User: The site on this acetyltransferase, a ribosomal protein N-acetylase from Halobacteria, mixes acidic side chains with nonpolar patches and exposed loop backbone. How does a binder cover such a surface while making up for the water its polar groups lose? I have a 65-residue minibinder.

Target: MPGPLFLEGNAVTLRPIEREDLEFLHRVMNDPAVWRPALDIDPMNYEQGEEFFETVLSSSDGVHCLACTDEEPLGVLSLTGSQYGPDETSRSRAAEIAYWFAPEHHGQGYGSDATARLIQYAFEDRNLRRLEARVGSFNDASIGLLESLGFEHEGTLREAAWYRGEYHDMCWYGLLRDEWQSGQE

Starting binder: DETIIVPGQSLFPLRPLAFAAGQHLRREGIPREDVKTFASANNVRLVYRDRRGRDRRVTFRYRPR

Folding the sequences together gives this model.
Amino acid sequence: MPGPLFLEGNAVTLRPIEREDLEFLHRVMNDPAVWRPALDIDPMNYEQGEEFFETVLSSSDGVHCLACTDEEPLGVLSLTGSQYGPDETSRSRAAEIAYWFAPEHHGQGYGSDATARLIQYAFEDRNLRRLEARVGSFNDASIGLLESLGFEHEGTLREAAWYRGEYHDMCWYGLLRDEWQSGQE
Amino acid sequence: DETIIVPGQSLFPLRPLAFAAGQHLRREGIPREDVKTFASANNVRLVYRDRRGRDRRVTFRYRPR
Repeated sequence: MPGPLFLEGNAVTLRPIEREDLEFLHRVMNDPAVWRPALDIDPMNYEQGEEFFETVLSSSDGVHCLACTDEEPLGVLSLTGSQYGPDETSRSRAAEIAYWFAPEHHGQGYGSDATARLIQYAFEDRNLRRLEARVGSFNDASIGLLESLGFEHEGTLREAAWYRGEYHDMCWYGLLRDEWQSGQE
Repeated sequence: DETIIVPGQSLFPLRPLAFAAGQHLRREGIPREDVKTFASANNVRLVYRDRRGRDRRVTFRYRPR
């Protein structure tokens, strides 16, 4: 049973993540269509899922939302402090955006709907100046999503990812507040 | 501030960081409810008072291999 409405997109809602959502997360994060592109190669048992909920999803400084259509969970989106910036504090007003969507819900525009709404929240309500994302070069769906939302490719870490038995590049994407606002007018 | 390095290959390191942080608390016998946790893209920080009454700030930082 998803938590209360926090943000409303076109066809999706974003809600706080509740402990009851762990069953959904446990299933999705062990699905090869999800963990393989994310390079999260370790299985997650029930206790590890609870630890992830307690430590990360309930942390004091992150934003973590469950994306839903009606009462159906679709995936998870997060804003966390930037891995790279002028400093490791919030003074840079930058965050990294990350998302995972259940494979049965891919290809229907839900990811882009939910991500766009979280981006608007990040810039409008949290006064962030910049969002960044990292994605393996092999993850065409995620790259397509980022580009459709106006993210710019900012760098390539050559052969920084081991995916399906081969070295691949890791790509960095960025989006500035002014770019987002110009694109949405 | 204490820093513990967690090496690995994950591109989304908050999972292994969460596991390392949890194991640390269990070894020290600190109840989860007594801990404030901060999580950024490649760091998890625990803030708590240990069993000897000392204020602790322990950061688990992910370092790709």

Model: Each trial compares a variant with the parent sequence, the best design so far. All structures and binding outcomes here are computed rather than measured. I mark target residues as such; the others belong to the binder.

User: Assuming F12W/A41G were built, would it beat the starting design at binding?

Model: Most likely yes, by prediction, and it becomes the parent sequence. Loop residue F12 only rests against target A38, whereas W12 hydrogen-bonds to the backbone of target A38 and L39 and touches target D40 and R134. Its indole NH plausibly suits exposed carbonyls. In another loop, G41 gives up alanine's backbone bond to target G81 and contact with target E96. Neither substitution can be credited alone.

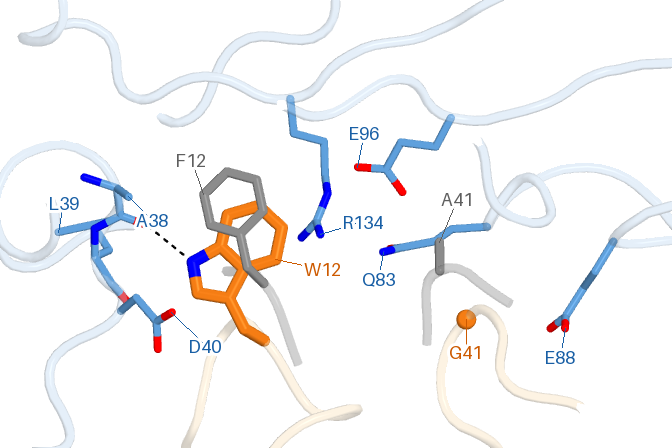
F12W/A41G near target A38, L39, D40 and R134, with old side chains gray, new ones orange and target residues blue. Throughout, dashed lines are the polar contacts of just the one model drawn; a bond that most other predictions lack is treated as absent in the text.

User: Does R15F/S40D outperform the parent sequence?

Model: No, it is predicted to underperform. In helix 1, R15 forms a salt bridge with target D40 and hydrogen-bonds to the backbone of target D42 and P43. Phenylalanine still fits against the target but cannot supply those bonds, a likely cost. On strand 2, the new aspartate touches target G81 and brings negative charge to an acidic neighborhood.

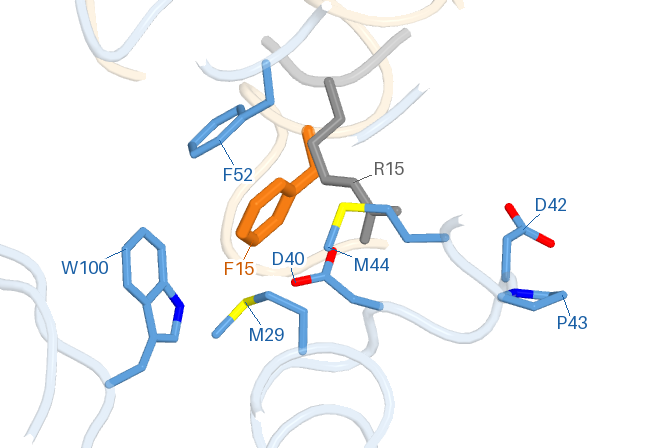
R15F with target D40, D42, P43 and F52.

User: Does L11P/W12R weaken or strengthen the association?

Model: Neither, in the model, so the parent sequence stays. Proline preserves the loop's contact with target L39. R12 keeps the bond to target A38's backbone, loses the one to target L39 and sits near positively charged target R134. The tie suggests that an aromatic ring is not essential here.

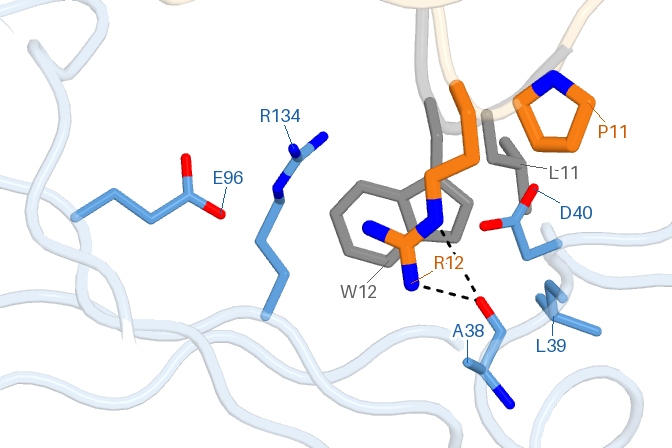
L11P/W12R with target A38, L39, D40 and R134.

User: If built, would R15Y/A39R beat the parent sequence?

Model: Probably not; it is predicted to fall far short. No reliable bound arrangement emerges, so only the old contacts offer clues. Tyrosine removes the charge that pairs with target D40, and arginine may be too bulky where A39, on strand 2, tucks against target V56.

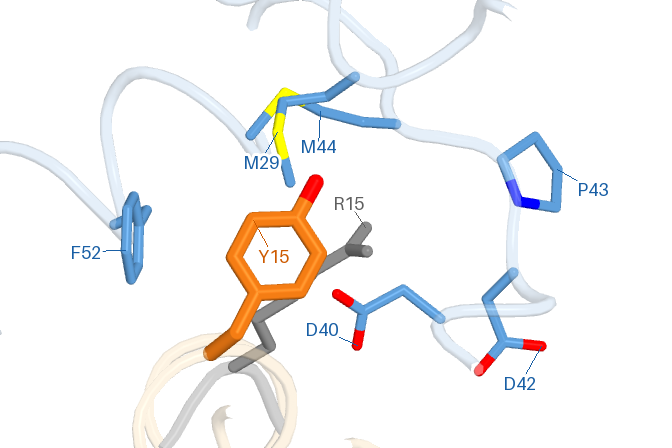
R15Y with target D40, D42, M44 and F52.

User: Does F38N/S40K do better at binding?

Model: No, its computed binding is worse. On strand 2, N38 hydrogen-bonds to target D61 but loses the ring's contact with target S60. K40 reaches target D61 and E88, where serine offers little, yet forms no salt bridge. These additions apparently fail to offset the losses, which include W12's bond to target A38.

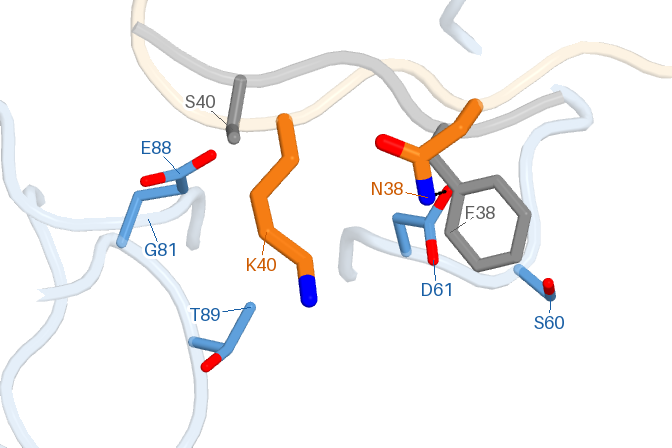
F38N/S40K with target S60, D61 and E88.

User: Does G22E/R32E tighten or loosen the association?

Model: It is predicted to loosen it greatly, and the binder cannot be placed with confidence. In the parent sequence, helix residue G22 grazes target E51, while loop residue R32 pairs with that glutamate, touches target E54 and hydrogen-bonds to target T55. New carboxylates facing this acidic helix probably repel it.

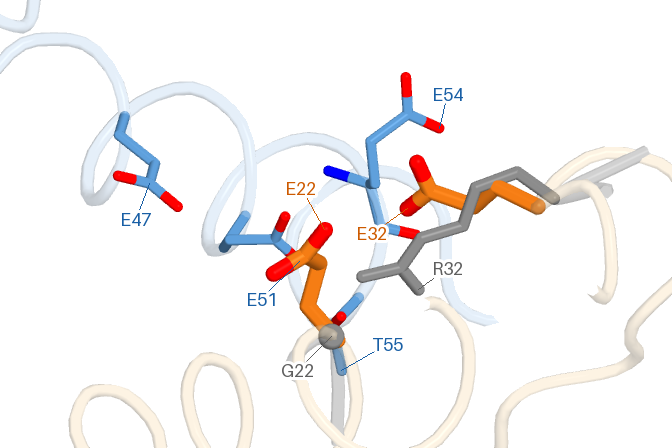
G22E/R32E, laid onto the parent sequence's pose, with target E47, E51, E54 and T55.

User: Would G22D/S40T, once made, bind better than the parent sequence?

Model: Probably not; the model has it falling short. Unlike glycine, D22 presses a negative charge against target E51, and R32 loses its salt bridge there, which is consistent with repulsion. T40 makes firmer contact with target G81 than serine does, but its own effect is unresolved.

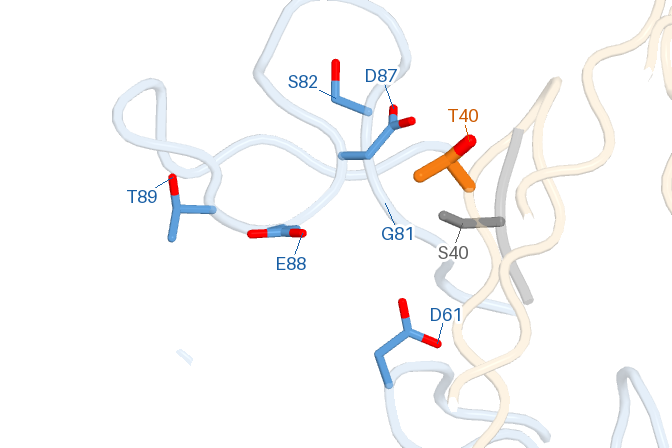
S40T with target D61, G81 and E88.

User: Does R32H/V44H outperform the parent sequence?

Model: No, it underperforms in the prediction. H32 replaces the salt bridge to target E51 with a hydrogen bond and loses the bond to target T55. On strand 3, H44 touches target T55 as valine does. T37 also loses a bond to target S60, and A39 its contact with target V56, so strand 2 may sit less well.

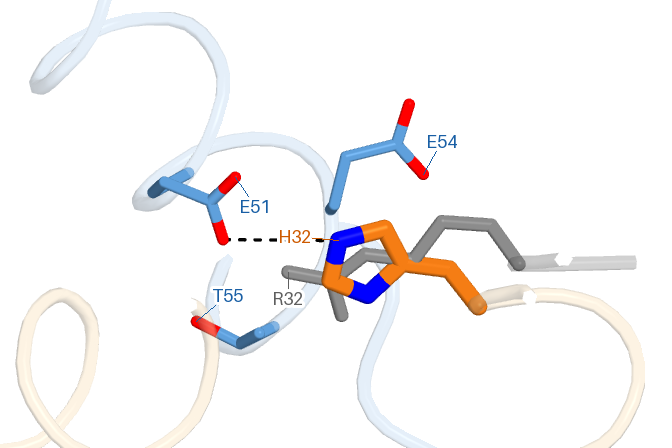
R32H with target E51, E54 and T55.

User: Does A18L/R32Q weaken or strengthen binding?

Model: It weakens predicted binding sharply, leaving no dependable model of the complex. A18 lies on helix 1 against target T55, where leucine may crowd the facing helices. Glutamine also removes R32's charge pairing with target E51, so the cause is uncertain.

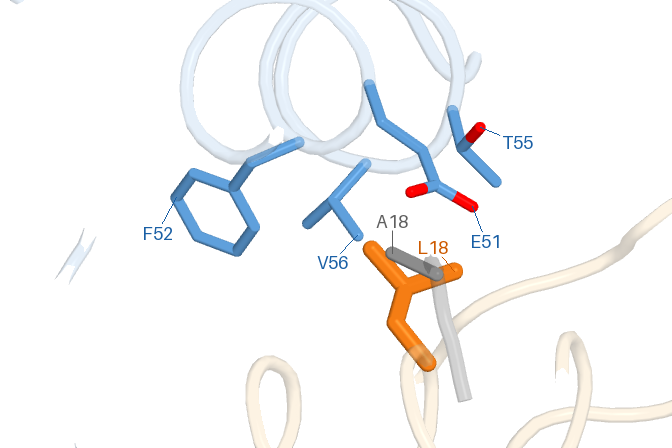
A18L with target E51, F52, T55 and V56.

User: Assuming L14F/G41R were built, would it beat the parent sequence?

Model: Probably not; it is expected to bind less well. In helix 1, F14 keeps leucine's contact with target V56 and adds target F52, while R15 loses touch with that ring. R41 reaches beyond glycine to form a salt bridge with target E96, but also approaches target R134, whose like charge may cancel the benefit.

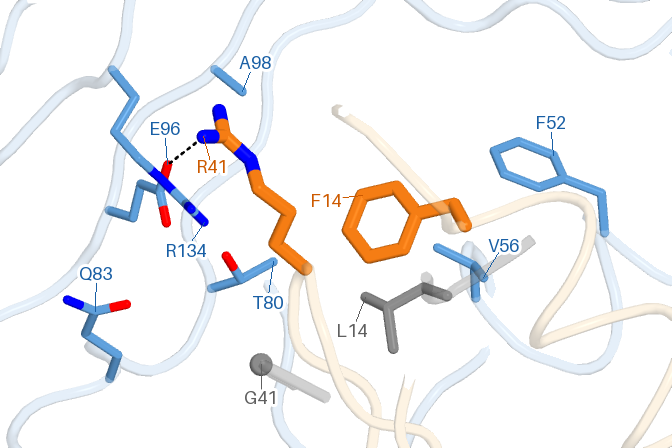
L14F/G41R with target F52, V56, E96 and R134.

User: Does R32T/T37S outperform the parent sequence?

Model: Yes, it is predicted to, and both substitutions carry forward. S37 retains threonine's backbone pairing with target S60 and adds a hydrogen bond to target T55's backbone, perhaps because the smaller side chain orients its hydroxyl more freely. T32 keeps only the contact with target E54, so the salt bridge to target E51 is dispensable in this combination. Elsewhere, S10 gains a bond to target D40, and L11 engages target A38 and V135.

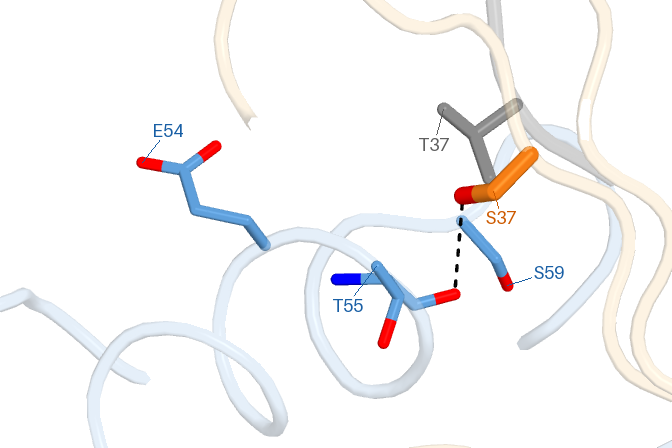
T37S with target E54, T55 and S59.

User: Is the association stronger or weaker with Q9K/A18M?

Model: Much weaker, by prediction, with no trustworthy placement of the binder. Loop residue Q9 only brushes the target around L39 and W162, while A18 now sits against target F52. Methionine may overfill that space, as suspected for leucine, though the lysine could contribute.

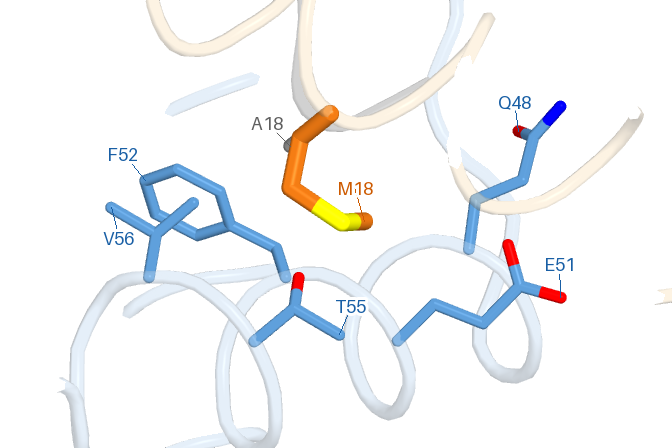
A18M with target E51, F52 and T55.

User: Would L11M/A18W, if made, bind better than the parent sequence?

Model: Probably not; its computed binding falls far short, and its position on the target is uncertain. Tryptophan puts still more bulk where alanine meets target F52. Flexible methionine may also fit less neatly than L11 among target A38, L39, V135 and M170.

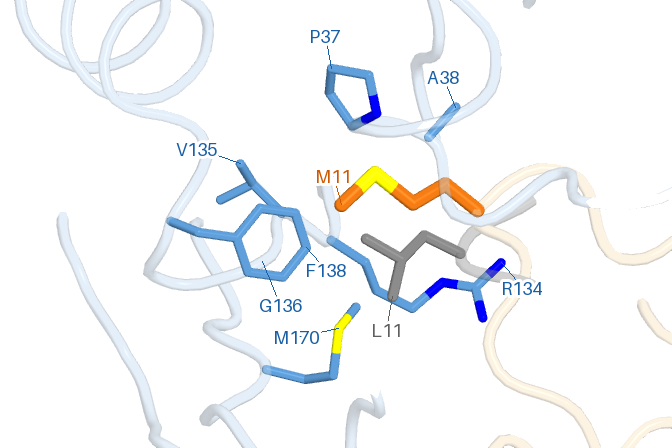
L11M with target A38, R134, V135 and M170.

User: Does Q9L/S10K outdo the parent sequence?

Model: No, it is predicted to do far worse. L9 finds no stable partner in place of glutamine's glancing contacts. K10 exchanges serine's hydrogen bond to target D40 for a salt bridge with target D42. Meanwhile, L11 loses its backbone bond to target A38, and W12 leaves target V56 and H64, suggesting that the loop is unsettled despite the new charge pair.

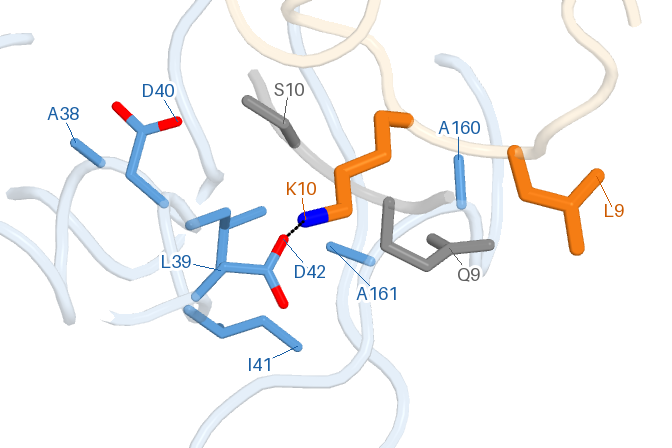
Q9L/S10K with target L39, D40 and D42.

User: Does A39V/N42R weaken or strengthen the association?

Model: It weakens it greatly in the model. V39 keeps alanine's contacts and adds target S59, T80 and G81. However, loop residue N42 hydrogen-bonds to target Q83 and R134, and arginine hardly reaches either. Those losses, with reduced packing by L11 and W12, may matter, though the contacts do not fully explain so large a drop.

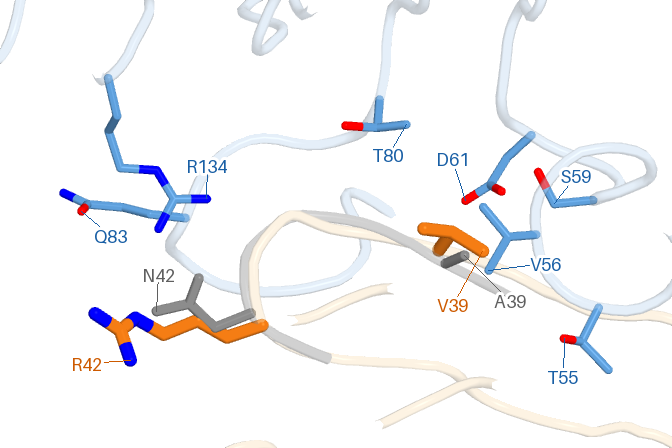
A39V/N42R with target V56, T80, Q83 and R134.

User: If R15K/K36Q were built, would it beat the parent sequence?

Model: Most likely yes; predicted binding improves, and this becomes the parent sequence. K15 keeps the salt bridge to target D40 and the bond to target D42's backbone, trading target M29 and M44 for target F52. On strand 2, Q36 hydrogen-bonds to target S60, which lysine only skims. S10 shifts its bonding to target I41 and D42, and L11 to target L39. Keeping the charge pair while adding a neutral bond plausibly helps, but the effects are not separated.

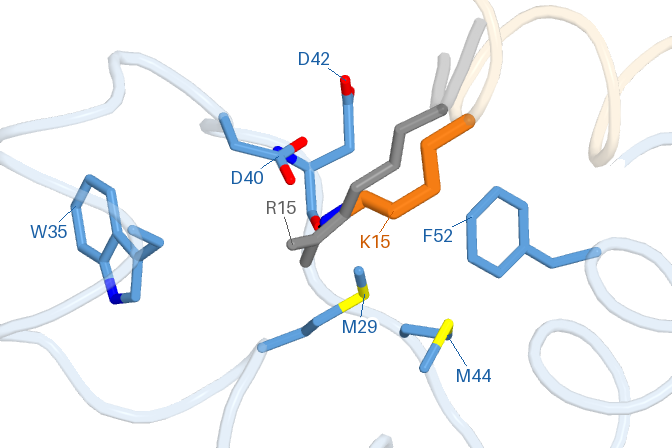
R15K with target M29, D40, D42 and F52.

User: Does P16Q/G41N outperform the parent sequence?

Model: No, it is expected to underperform. In helix 1, Q16 turns proline's contact with target D42 into hydrogen bonds with target D40 and D42, and N41 keeps glycine's backbone bond to target G81. But S10 and L11 lose their newly gained bonds. Glutamine may compete with S10, or removing proline may relax the local shape.

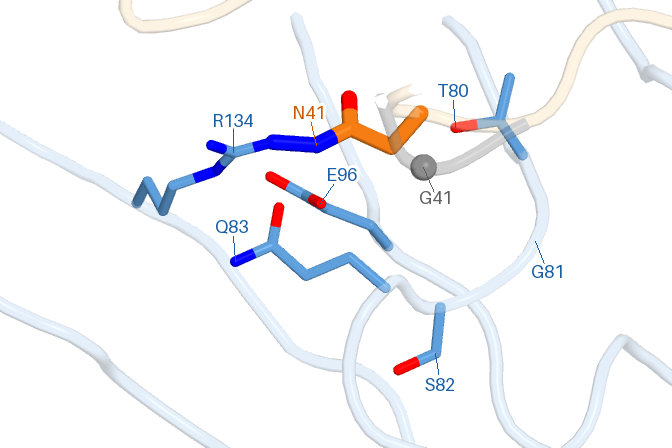
G41N with target G81, Q83, E96 and R134.

User: Does F19H/R26N strengthen or weaken binding?

Model: It weakens predicted binding. On helix 1, F19 covers target D42, M44 and Q48; histidine retains only the last and hydrogen-bonds to target E51. R26 forms salt bridges with target E47 and E51, whereas the shorter, neutral asparagine makes no lasting contact. Lost packing and lost charge pairing could both contribute.

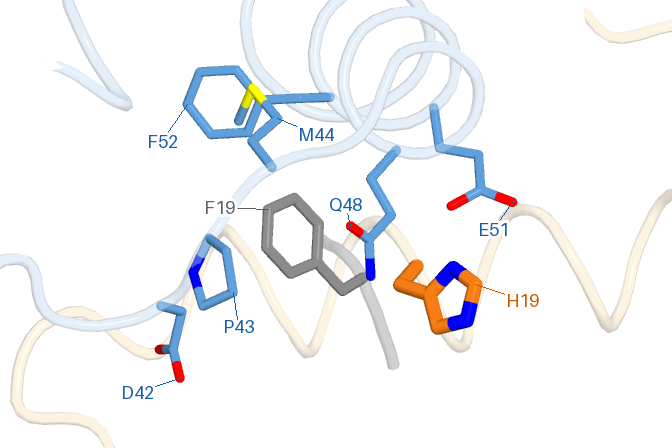
F19H with target D42, M44, Q48 and E51.

User: Which design comes out best overall?

Model: The one carrying F12W/R15K/R32T/K36Q/T37S/A41G. Its predicted binding is far better than the starting design's, and its interface is modelled with confidence.

Final binder: DETIIVPGQSLWPLKPLAFAAGQHLRREGIPTEDVQSFASGNNVRLVYRDRRGRDRRVTFRYRPR

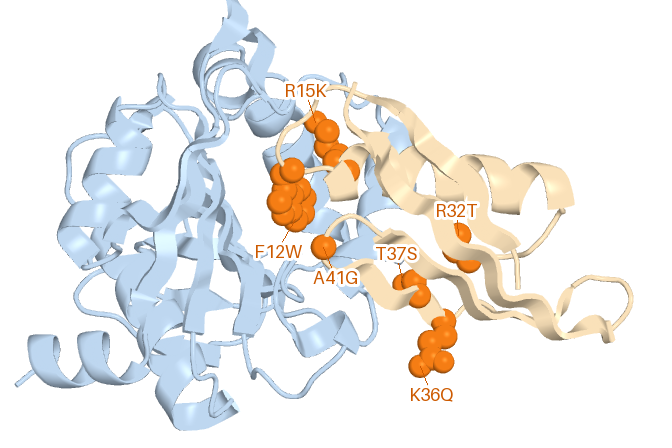
The final complex, with the target pale blue, the binder pale orange and side chains that differ from the start as orange spheres.

User: What does this target want from a binder?

Model: The predictions favor well-placed positive charges, fitted nonpolar groups and backbone hydrogen bonds, although paired substitutions make each single-position preference an inference. K15 supplies a cation for target D40, and R26 for target E47 and E51. Nonpolar packing comes from L11 against target L39, V135 and M170, L14 against target V56 and T80, and F19 against target M44. W12 ends up against target F52, A98 and W100, so its early hydrogen bonds appear optional.

Neutral polar side chains suit the target's loops: S10 at target I41 and D42, Q36 and S37 around target S60, and N42 at target Q83 and R134. Small residues are favored at binder positions 18, 39 and 41, where the chains come close.

The predictions argue against bulk at binder position 18, acids at 22, aromatic replacements for the cation at 15, and new salt bridges that come with a nearby like charge or cost neighboring residues their contacts.